# Nanobody design against 6-carboxy-5,6,7,8-tetrahydropterin synthase

The target is bacterial 6-carboxy-5,6,7,8-tetrahydropterin synthase: MYKLVITSKFSAAHRLVDYPGACARIHGHNWTVKVTVAAKDVDDNGMVVDLVELKRHIDACVDQFDHRVLNDVPPFDRLNPTSENIAKYLYDFISERIDIKVEEVQVAEVDDYAVIFSPPND

Starting nanobody, numbered sequentially: EVQLVESGGGLVQPGGSLRLSCAASGGNARLAGVGWFRQAPGKEREFVAAIYSSFDLTAYADSVKGRFTISADNSKNTAYLQMNSLKPEDTAVYYCAKMILPDEYDWGQGTLVTVSS

This is the structural model for those sequences.
Amino acid sequence: MYKLVITSKFSAAHRLVDYPGACARIHGHNWTVKVTVAAKDVDDNGMVVDLVELKRHIDACVDQFDHRVLNDVPPFDRLNPTSENIAKYLYDFISERIDIKVEEVQVAEVDDYAVIFSPPND
Amino acid sequence: EVQLVESGGGLVQPGGSLRLSCAASGGNARLAGVGWFRQAPGKEREFVAAIYSSFDLTAYADSVKGRFTISADNSKNTAYLQMNSLKPEDTAVYYCAKMILPDEYDWGQGTLVTVSS
Repeated sequence: MYKLVITSKFSAAHRLVDYPGACARIHGHNWTVKVTVAAKDVDDNGMVVDLVELKRHIDACVDQFDHRVLNDVPPFDRLNPTSENIAKYLYDFISERIDIKVEEVQVAEVDDYAVIFSPPND
Repeated sequence: EVQLVESGGGLVQPGGSLRLSCAASGGNARLAGVGWFRQAPGKEREFVAAIYSSFDLTAYADSVKGRFTISADNSKNTAYLQMNSLKPEDTAVYYCAKMILPDEYDWGQGTLVTVSS
């Protein structure tokens, strides 16, 4: 089993609706997204996938949030843009757009902690 | 490379109902987030409904709210638009769409809905 990790970043502001404290005010972060993909086998060239090409696709997915207020970007115009919801949304969004299995998506709004989303096991 | 195929369009009388389907096939056919748009003759394509099934989140244009219901069956990679109480102004080509990037979509070929006596 091979696991490949792609790191992508975006700078965005958000606010958390109906949340007590400072998070209810608009504020910004430099967000880090880590996408883990998995494969059992390599191709005839000994590669799971072209990592440069994979990163390009993942960066394009993440760029929808860059230099934005997340609360203005669907679905976060109707869904609180928490790290948990961002991670789950990006898992779905990226999984629909690449041909390799996405194992998990990690989202960090700061260096100190992160949220990882992976679907529950069957 | 994902292909989206709409079906279920046709001719219906005012007050009638139709159910549109959007089946995804090919490549990564997963439909966690999907929308419906429509284009009437001589008009721009407009938003109708969207579903993000993982969040139990739906959205509707004001002109269809209460009459149309969007749903999804993830086991079949298919989204549905149930259209009730149809009016002549609902006459359009209906497209399902999958967002690639903000304001950028993968489109189906469309299915014609005609509401006429």

All structures and outcomes here are predictions, with no binding measurements behind them.

## CDR2 and its neighbouring loops

What does F55A/A59R/P102A do to the starting nanobody? It ranks worse, and no reliable complex emerges. In CDR2, Phe55 originally rests against target Leu79, Asn85, Lys88 and Tyr89, and Ala59 against target Arg78, while CDR3's Pro102 meets target Gln64. Losing the ring or bringing two arginines together could each be costly.

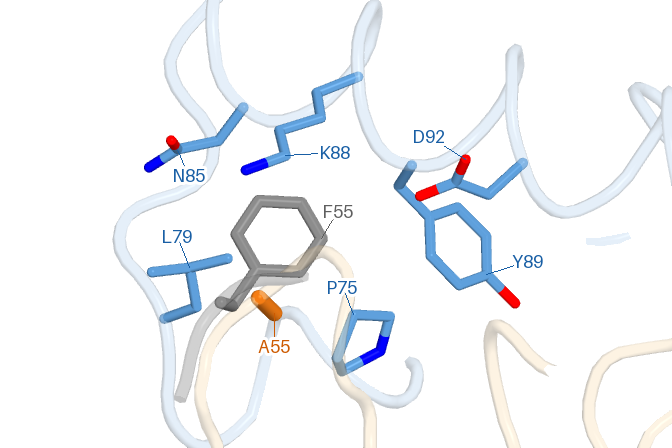
F55A near target Leu79, Lys88 and Tyr89, with the old side chain gray, the new orange and the target blue. In every panel, a dashed line is a polar contact in that particular model; the text goes by what most predictions agree on, which may be fewer bonds.

How does S54D fare alone? It is a poorer predicted binder, with no dependable pose. Binder Ser54 hydrogen-bonds to target Asp92 and, through its backbone, to Lys88. An aspartate here probably repels Asp92.

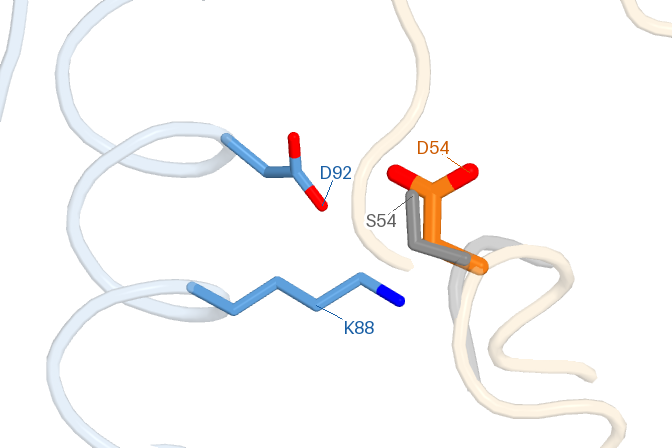
S54D beside target Lys88 and Asp92.

What about N28W/A32Y/Y52K/M99W, spanning all three loops? The mutant underperforms in silico and cannot be placed with confidence. Originally, binder Asn28 bonds to the target backbone at Ser95 and Ile98, and binder Ala32, Tyr52 and Met99 meet target Asp92, Tyr89 and Arg97, respectively. Added bulk or the lost Tyr52 ring may be responsible.

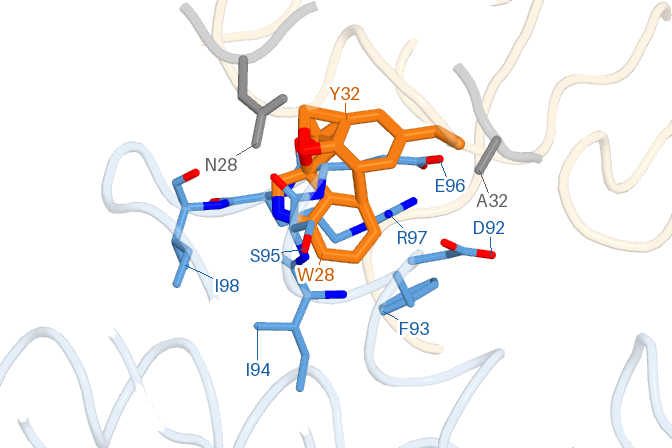
N28W/A32Y on the earlier pose, near target Asp92, Ser95 and Glu96.

Does adding a hydroxyl through F55Y matter? The modelled interface improves, making this the running best. The nanobody shifts, and the ring keeps target Lys88 but trades its other partners for Tyr91, Phe117, Pro119 and Pro120. Binder Phe47 gains target Arg78, while CDR1 loses hydrogen bonds to target Ser95 and Glu96. The new packing may outweigh those losses.

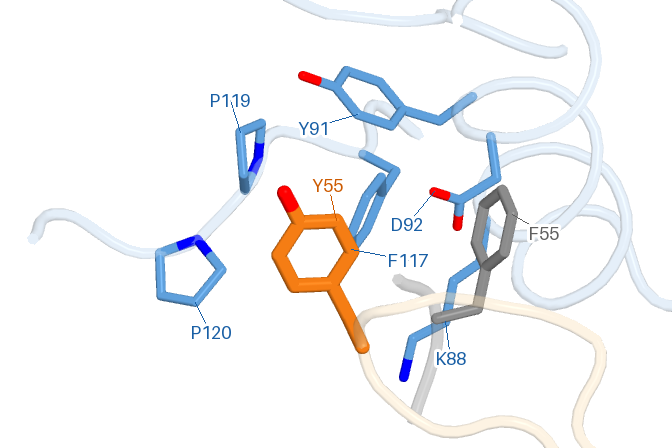
F55Y on the new pose, near target Tyr91, Phe117 and Pro119.

With Tyr55 carried forward, what follows from S53A/Y55R/I100R/D103Y? The mutant ranks far worse, and its placement is uncertain. It removes the Ser53 hydroxyl that bonds to target Asp92 and replaces the ring beside target Lys88 with a positive charge. Another arginine arrives in CDR3 near target Arg97, so repulsion is plausible.

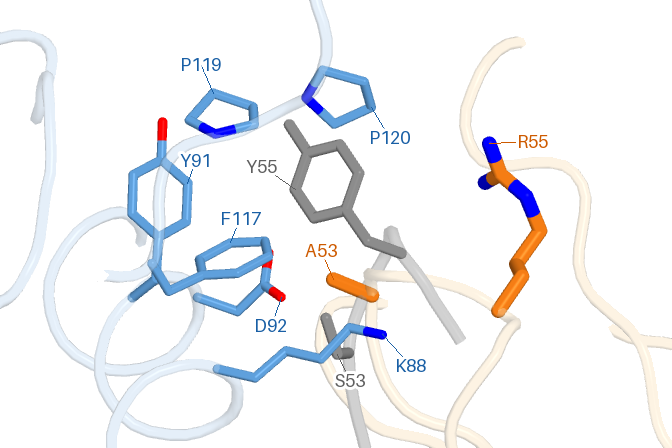
S53A/Y55R on the earlier pose, near target Lys88, Asp92 and Phe117.

What if three tyrosines change, in Y52H/Y55H/Y105F? The predicted effect is strongly negative, leaving no convincing pose. Binder Tyr52 lies against target Pro75 and Leu79, whereas binder Tyr105 only grazes target Pro74. Smaller, more polar histidines may cover the hydrophobic surfaces under CDR2 poorly.

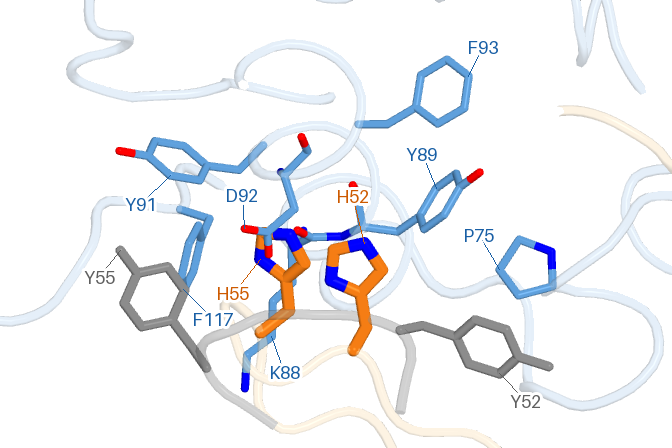
Y52H/Y55H on the earlier pose, near target Pro75, Tyr89 and Phe117.

## The target surface from Asp77 to Glu96

Where does A32Y/Y55F/A59Y lead? It outperforms the running best in silico and replaces it. The pose shifts, returning Phe55 to its original partners. In CDR1, Tyr32 keeps alanine's contact with target Asp92 and adds packing and a backbone hydrogen bond to Glu96. Binder Tyr59 lies along target Arg78 and hydrogen-bonds to Asp77, where alanine hardly reached. Both tyrosines plausibly contribute.

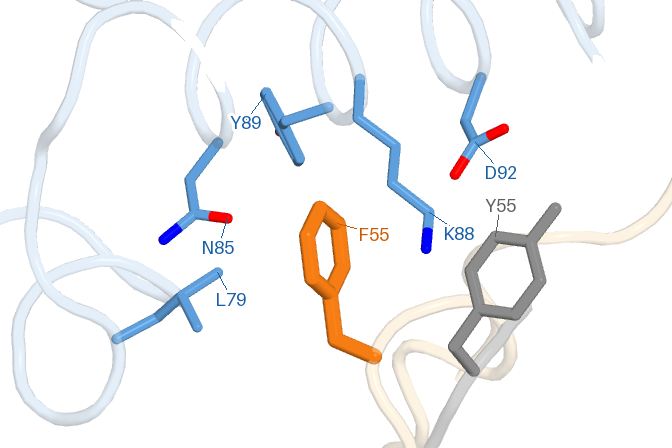
Y55F on the new pose, near target Leu79, Asn85 and Tyr89.

How does this design respond to Y32F/G33L/F55N/I100Y? It becomes a far poorer predicted binder without a settled pose. Binder Gly33 and Ile100 use their backbones to bond to target Glu96 and Arg97, respectively. Larger side chains might disturb that fit, and asparagine offers little of Phe55's hydrophobic surface.

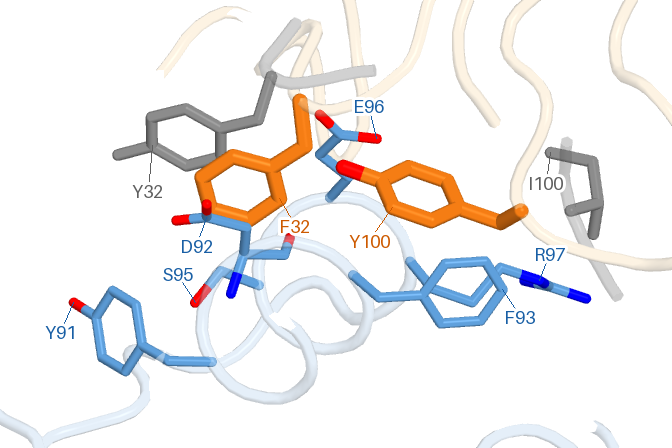
Y32F/I100Y on the earlier pose, near target Asp92, Glu96 and Arg97.

What comes of L31V/F55S/P102M? It underperforms badly in silico, yielding no trustworthy complex. Binder Leu31 only brushes target Glu96, and binder Pro102 touches target Gln64. Losing the well-packed Phe55 ring is the likeliest cause, though it is not isolated.

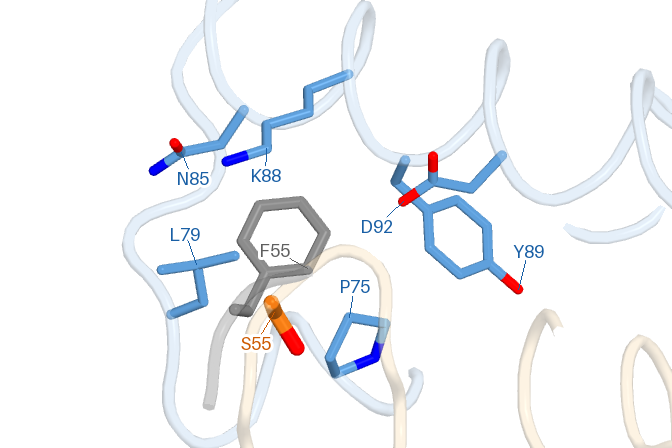
F55S on the earlier pose, near target Leu79, Lys88 and Tyr89.

Does A29S in CDR1 make a difference? It ranks about the same and is not kept. Neither alanine nor serine holds a lasting contact with the target, so the hydroxyl apparently has nothing to engage.

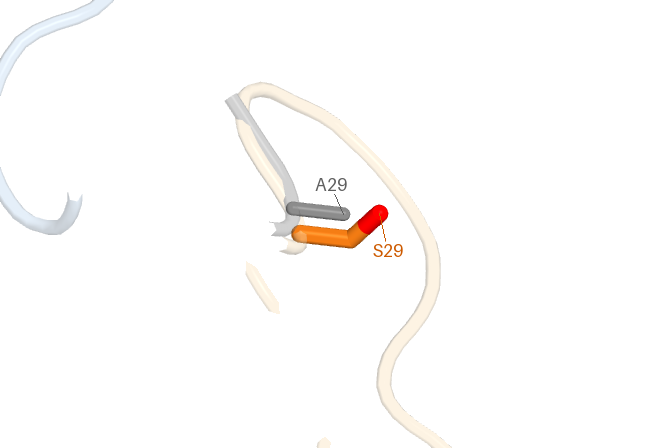
A29S, with no target residue close enough to draw.

What does a positive charge do in S54K? The predicted effect is strongly negative, and the pose is unresolved. Lysine might pair with target Asp92, but it also neighbours target Lys88. Since aspartate also fares poorly, serine's small size and neutral hydroxyl probably suit this spot between opposite charges.

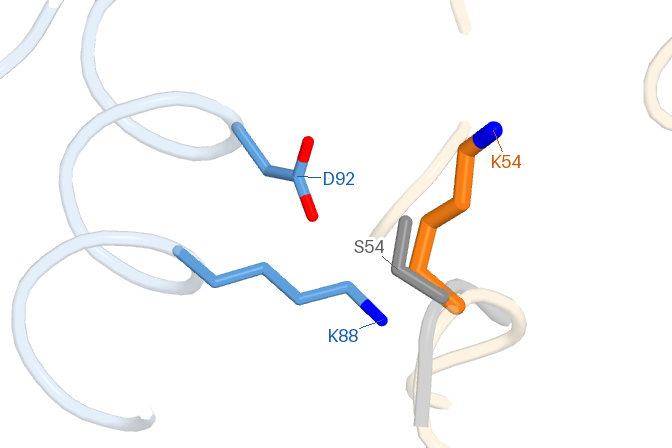
S54K beside target Lys88 and Asp92.

How does G33F/Y52W/Y59A/P102G compare? The modelled interface deteriorates sharply. Binder Phe33 gains packing with target Tyr89, Asp92 and Phe93, but binder Trp52 keeps only target Pro75, losing Pro74 and Tyr89. Ala59 gives up the bond to target Asp77, and Gly102 lets go of target Gln64. Together these losses seem to outweigh the gain.

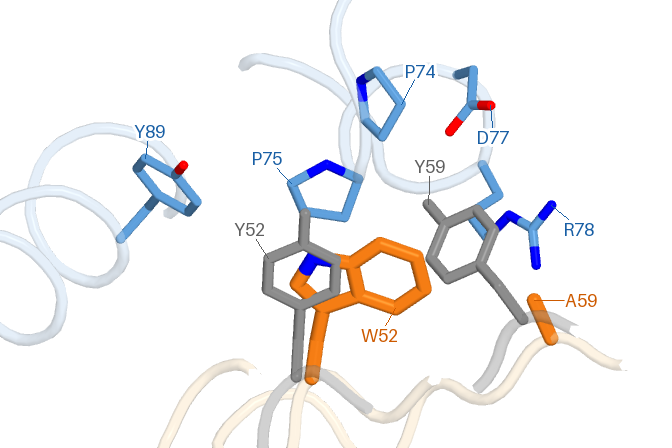
Y52W/Y59A near target Pro75, Asp77, Arg78 and Tyr89.

And G27F/S54D/F55L/M99F? It ranks far worse, with no credible placement. Aspartate again sits near target Asp92, and leucine replaces the aromatic ring at binder position 55. Binder Gly27 skims target Asp99 and binder Met99 touches target Phe93, but the effects of enlarging them cannot be separated.

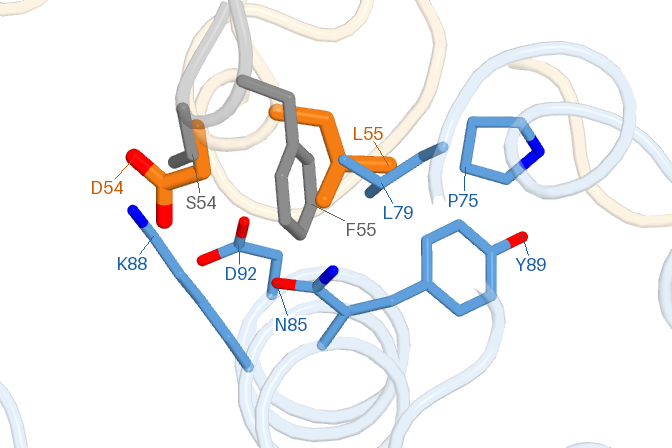
S54D/F55L on the earlier pose, near target Lys88, Tyr89 and Asp92.

What happens when Y59E puts an acid in CDR2? The mutant is a far poorer predicted binder. Glutamate forms a salt bridge with target Arg78 but loses tyrosine's packing and hydrogen bond with target Asp77, which it may also repel. A charge pair apparently cannot replace a ring that serves both neighbours.

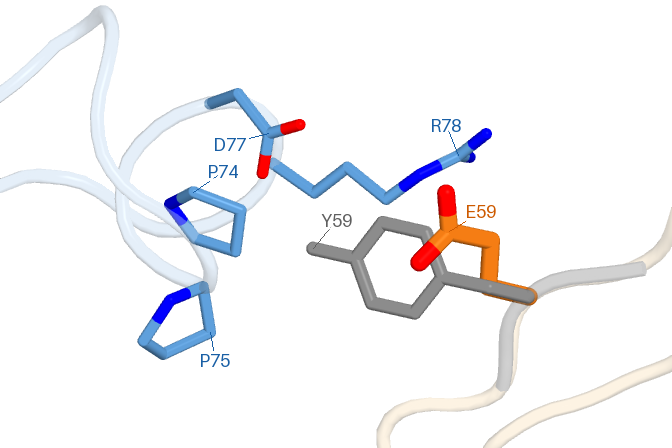
Y59E beside target Asp77 and Arg78.

Where does G27R/Y32H/F55W/Y59E land? It underperforms severely in silico, with no reliable pose. Y59E is already costly alone. In addition, tryptophan may be too large for Phe55's site beside target Tyr89, and histidine may cover target Asp92 and Glu96 less well than Tyr32.

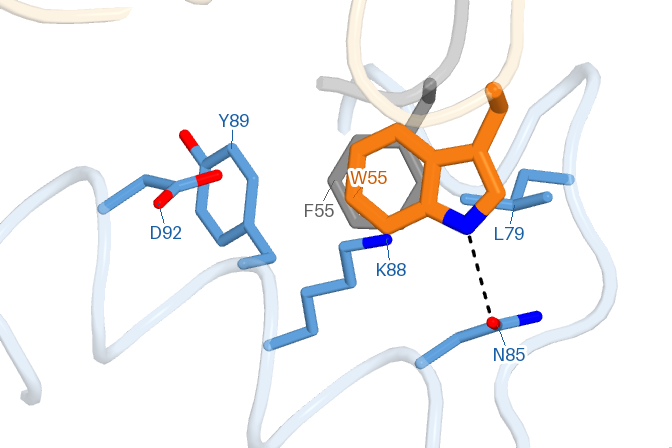
F55W near target Leu79, Asn85, Lys88 and Tyr89.

## CDR1 against the target helix

What does a flexible chain do in Y32M? The predicted effect is negative. Methionine retains tyrosine's contacts with target Asp92 and Glu96, while binder Phe55 loses touch with target Asn85. A rigid ring may support the loops better, but the contacts explain little.

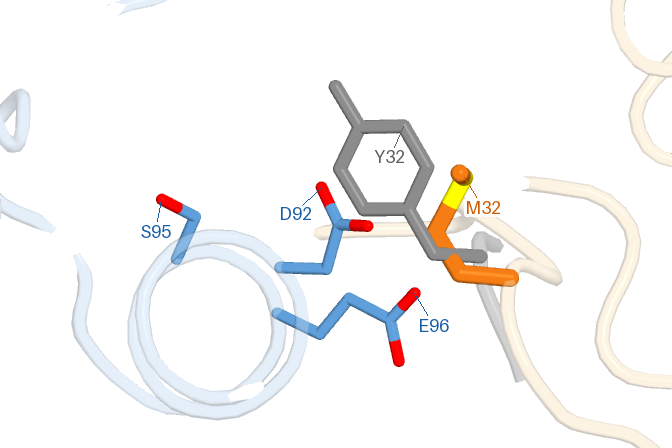
Y32M near target Asp92, Ser95 and Glu96.

How does N28H/Y32V/S54R perform? The modelled interface deteriorates. Binder Val32 adds target Tyr89 and Phe93 as partners, and binder Arg54 forms a salt bridge with target Asp92. However, hydrogen bonds disappear from binder position 28 to target Ser95, from 54 to target Lys88, and from 33 and 98 to target Glu96. This backbone network may matter more than the added contacts.

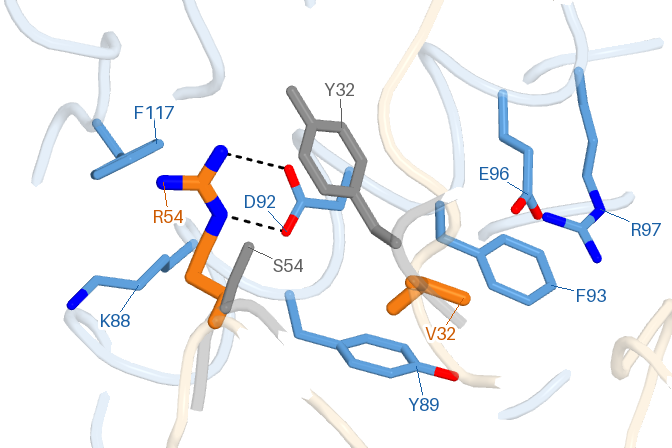
Y32V/S54R near target Lys88, Asp92, Phe93 and Glu96.

## CDR3 and the region around target Phe93

What results from G33H/M99L/P102I/Y105S? It is a better predicted binder and becomes the running best. Binder His33 keeps glycine's backbone bond to target Glu96 and adds packing against Tyr89, Asp92 and Phe93. Within CDR3, Leu99 takes over the backbone bond to target Arg97 from Ile100, which now meets target Phe93. Ile102 leaves target Gln64 and just reaches Arg68, while position 105 still lacks a stable contact. Filling space at 33 may help, but phenylalanine makes the same contacts in a much poorer mutant, so the credit belongs to the combination.

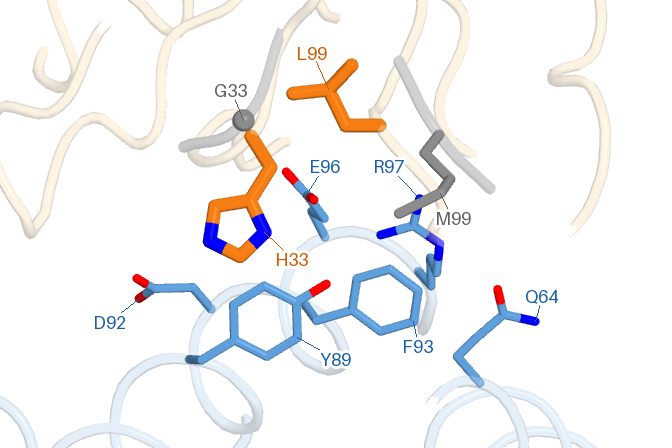
G33H/M99L near target Tyr89, Phe93, Glu96 and Arg97.

Does D103G in CDR3 change anything? It ranks better and is kept. Neither residue steadily touches the target, but neighbouring Ile102 gains packing with target Val73. Added flexibility or the removal of a charge may let the loop settle closer.

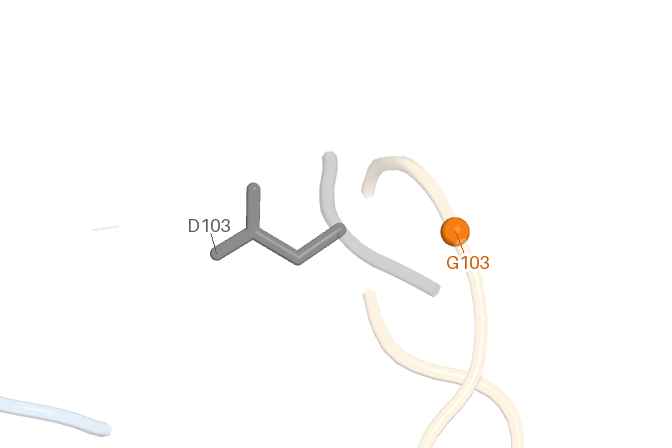
D103G on the new pose, with no target residue close enough to draw.

## The whole interface

The overall best carries A32Y/G33H/A59Y/M99L/P102I/D103G/Y105S. It ranks far better than the start, and its interface is confidently predicted.

Final sequence: EVQLVESGGGLVQPGGSLRLSCAASGGNARLYHVGWFRQAPGKEREFVAAIYSSFDLTYYADSVKGRFTISADNSKNTAYLQMNSLKPEDTAVYYCAKLILIGESDWGQGTLVTVSS

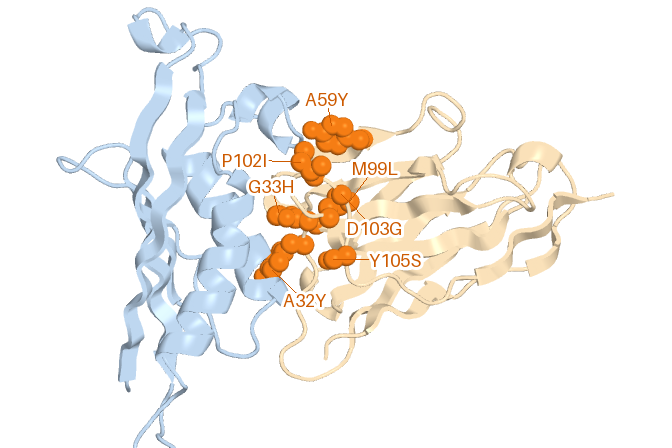
The final complex, with the target pale blue, the binder pale orange and side chains that differ from the start as orange spheres.

The predictions favor an aromatic CDR2: Tyr52 over target Pro74, Pro75 and Tyr89, Phe55 against target Leu79, Asn85, Lys88 and Tyr89, and Tyr59 across target Asp77 and Arg78. Tyrosine also serves at 55, in a shifted pose. Binder position 54 does best as a small, neutral serine between target Lys88 and Asp92.

In CDR1, they favor rings at 32 and 33 that lie against the target helix while keeping backbone bonds to its Glu96. In CDR3, they favor an aliphatic stretch from 99 to 102 that reaches target Phe65, Val73 and Phe93, followed by glycine.

The models argue against charge at binder positions 54 and 59, and against trading backbone hydrogen bonds for extra side-chain contacts. Replacing Tyr52, or using anything tried at 55 other than phenylalanine or tyrosine, also looks unfavorable, although that evidence comes only from combined substitutions.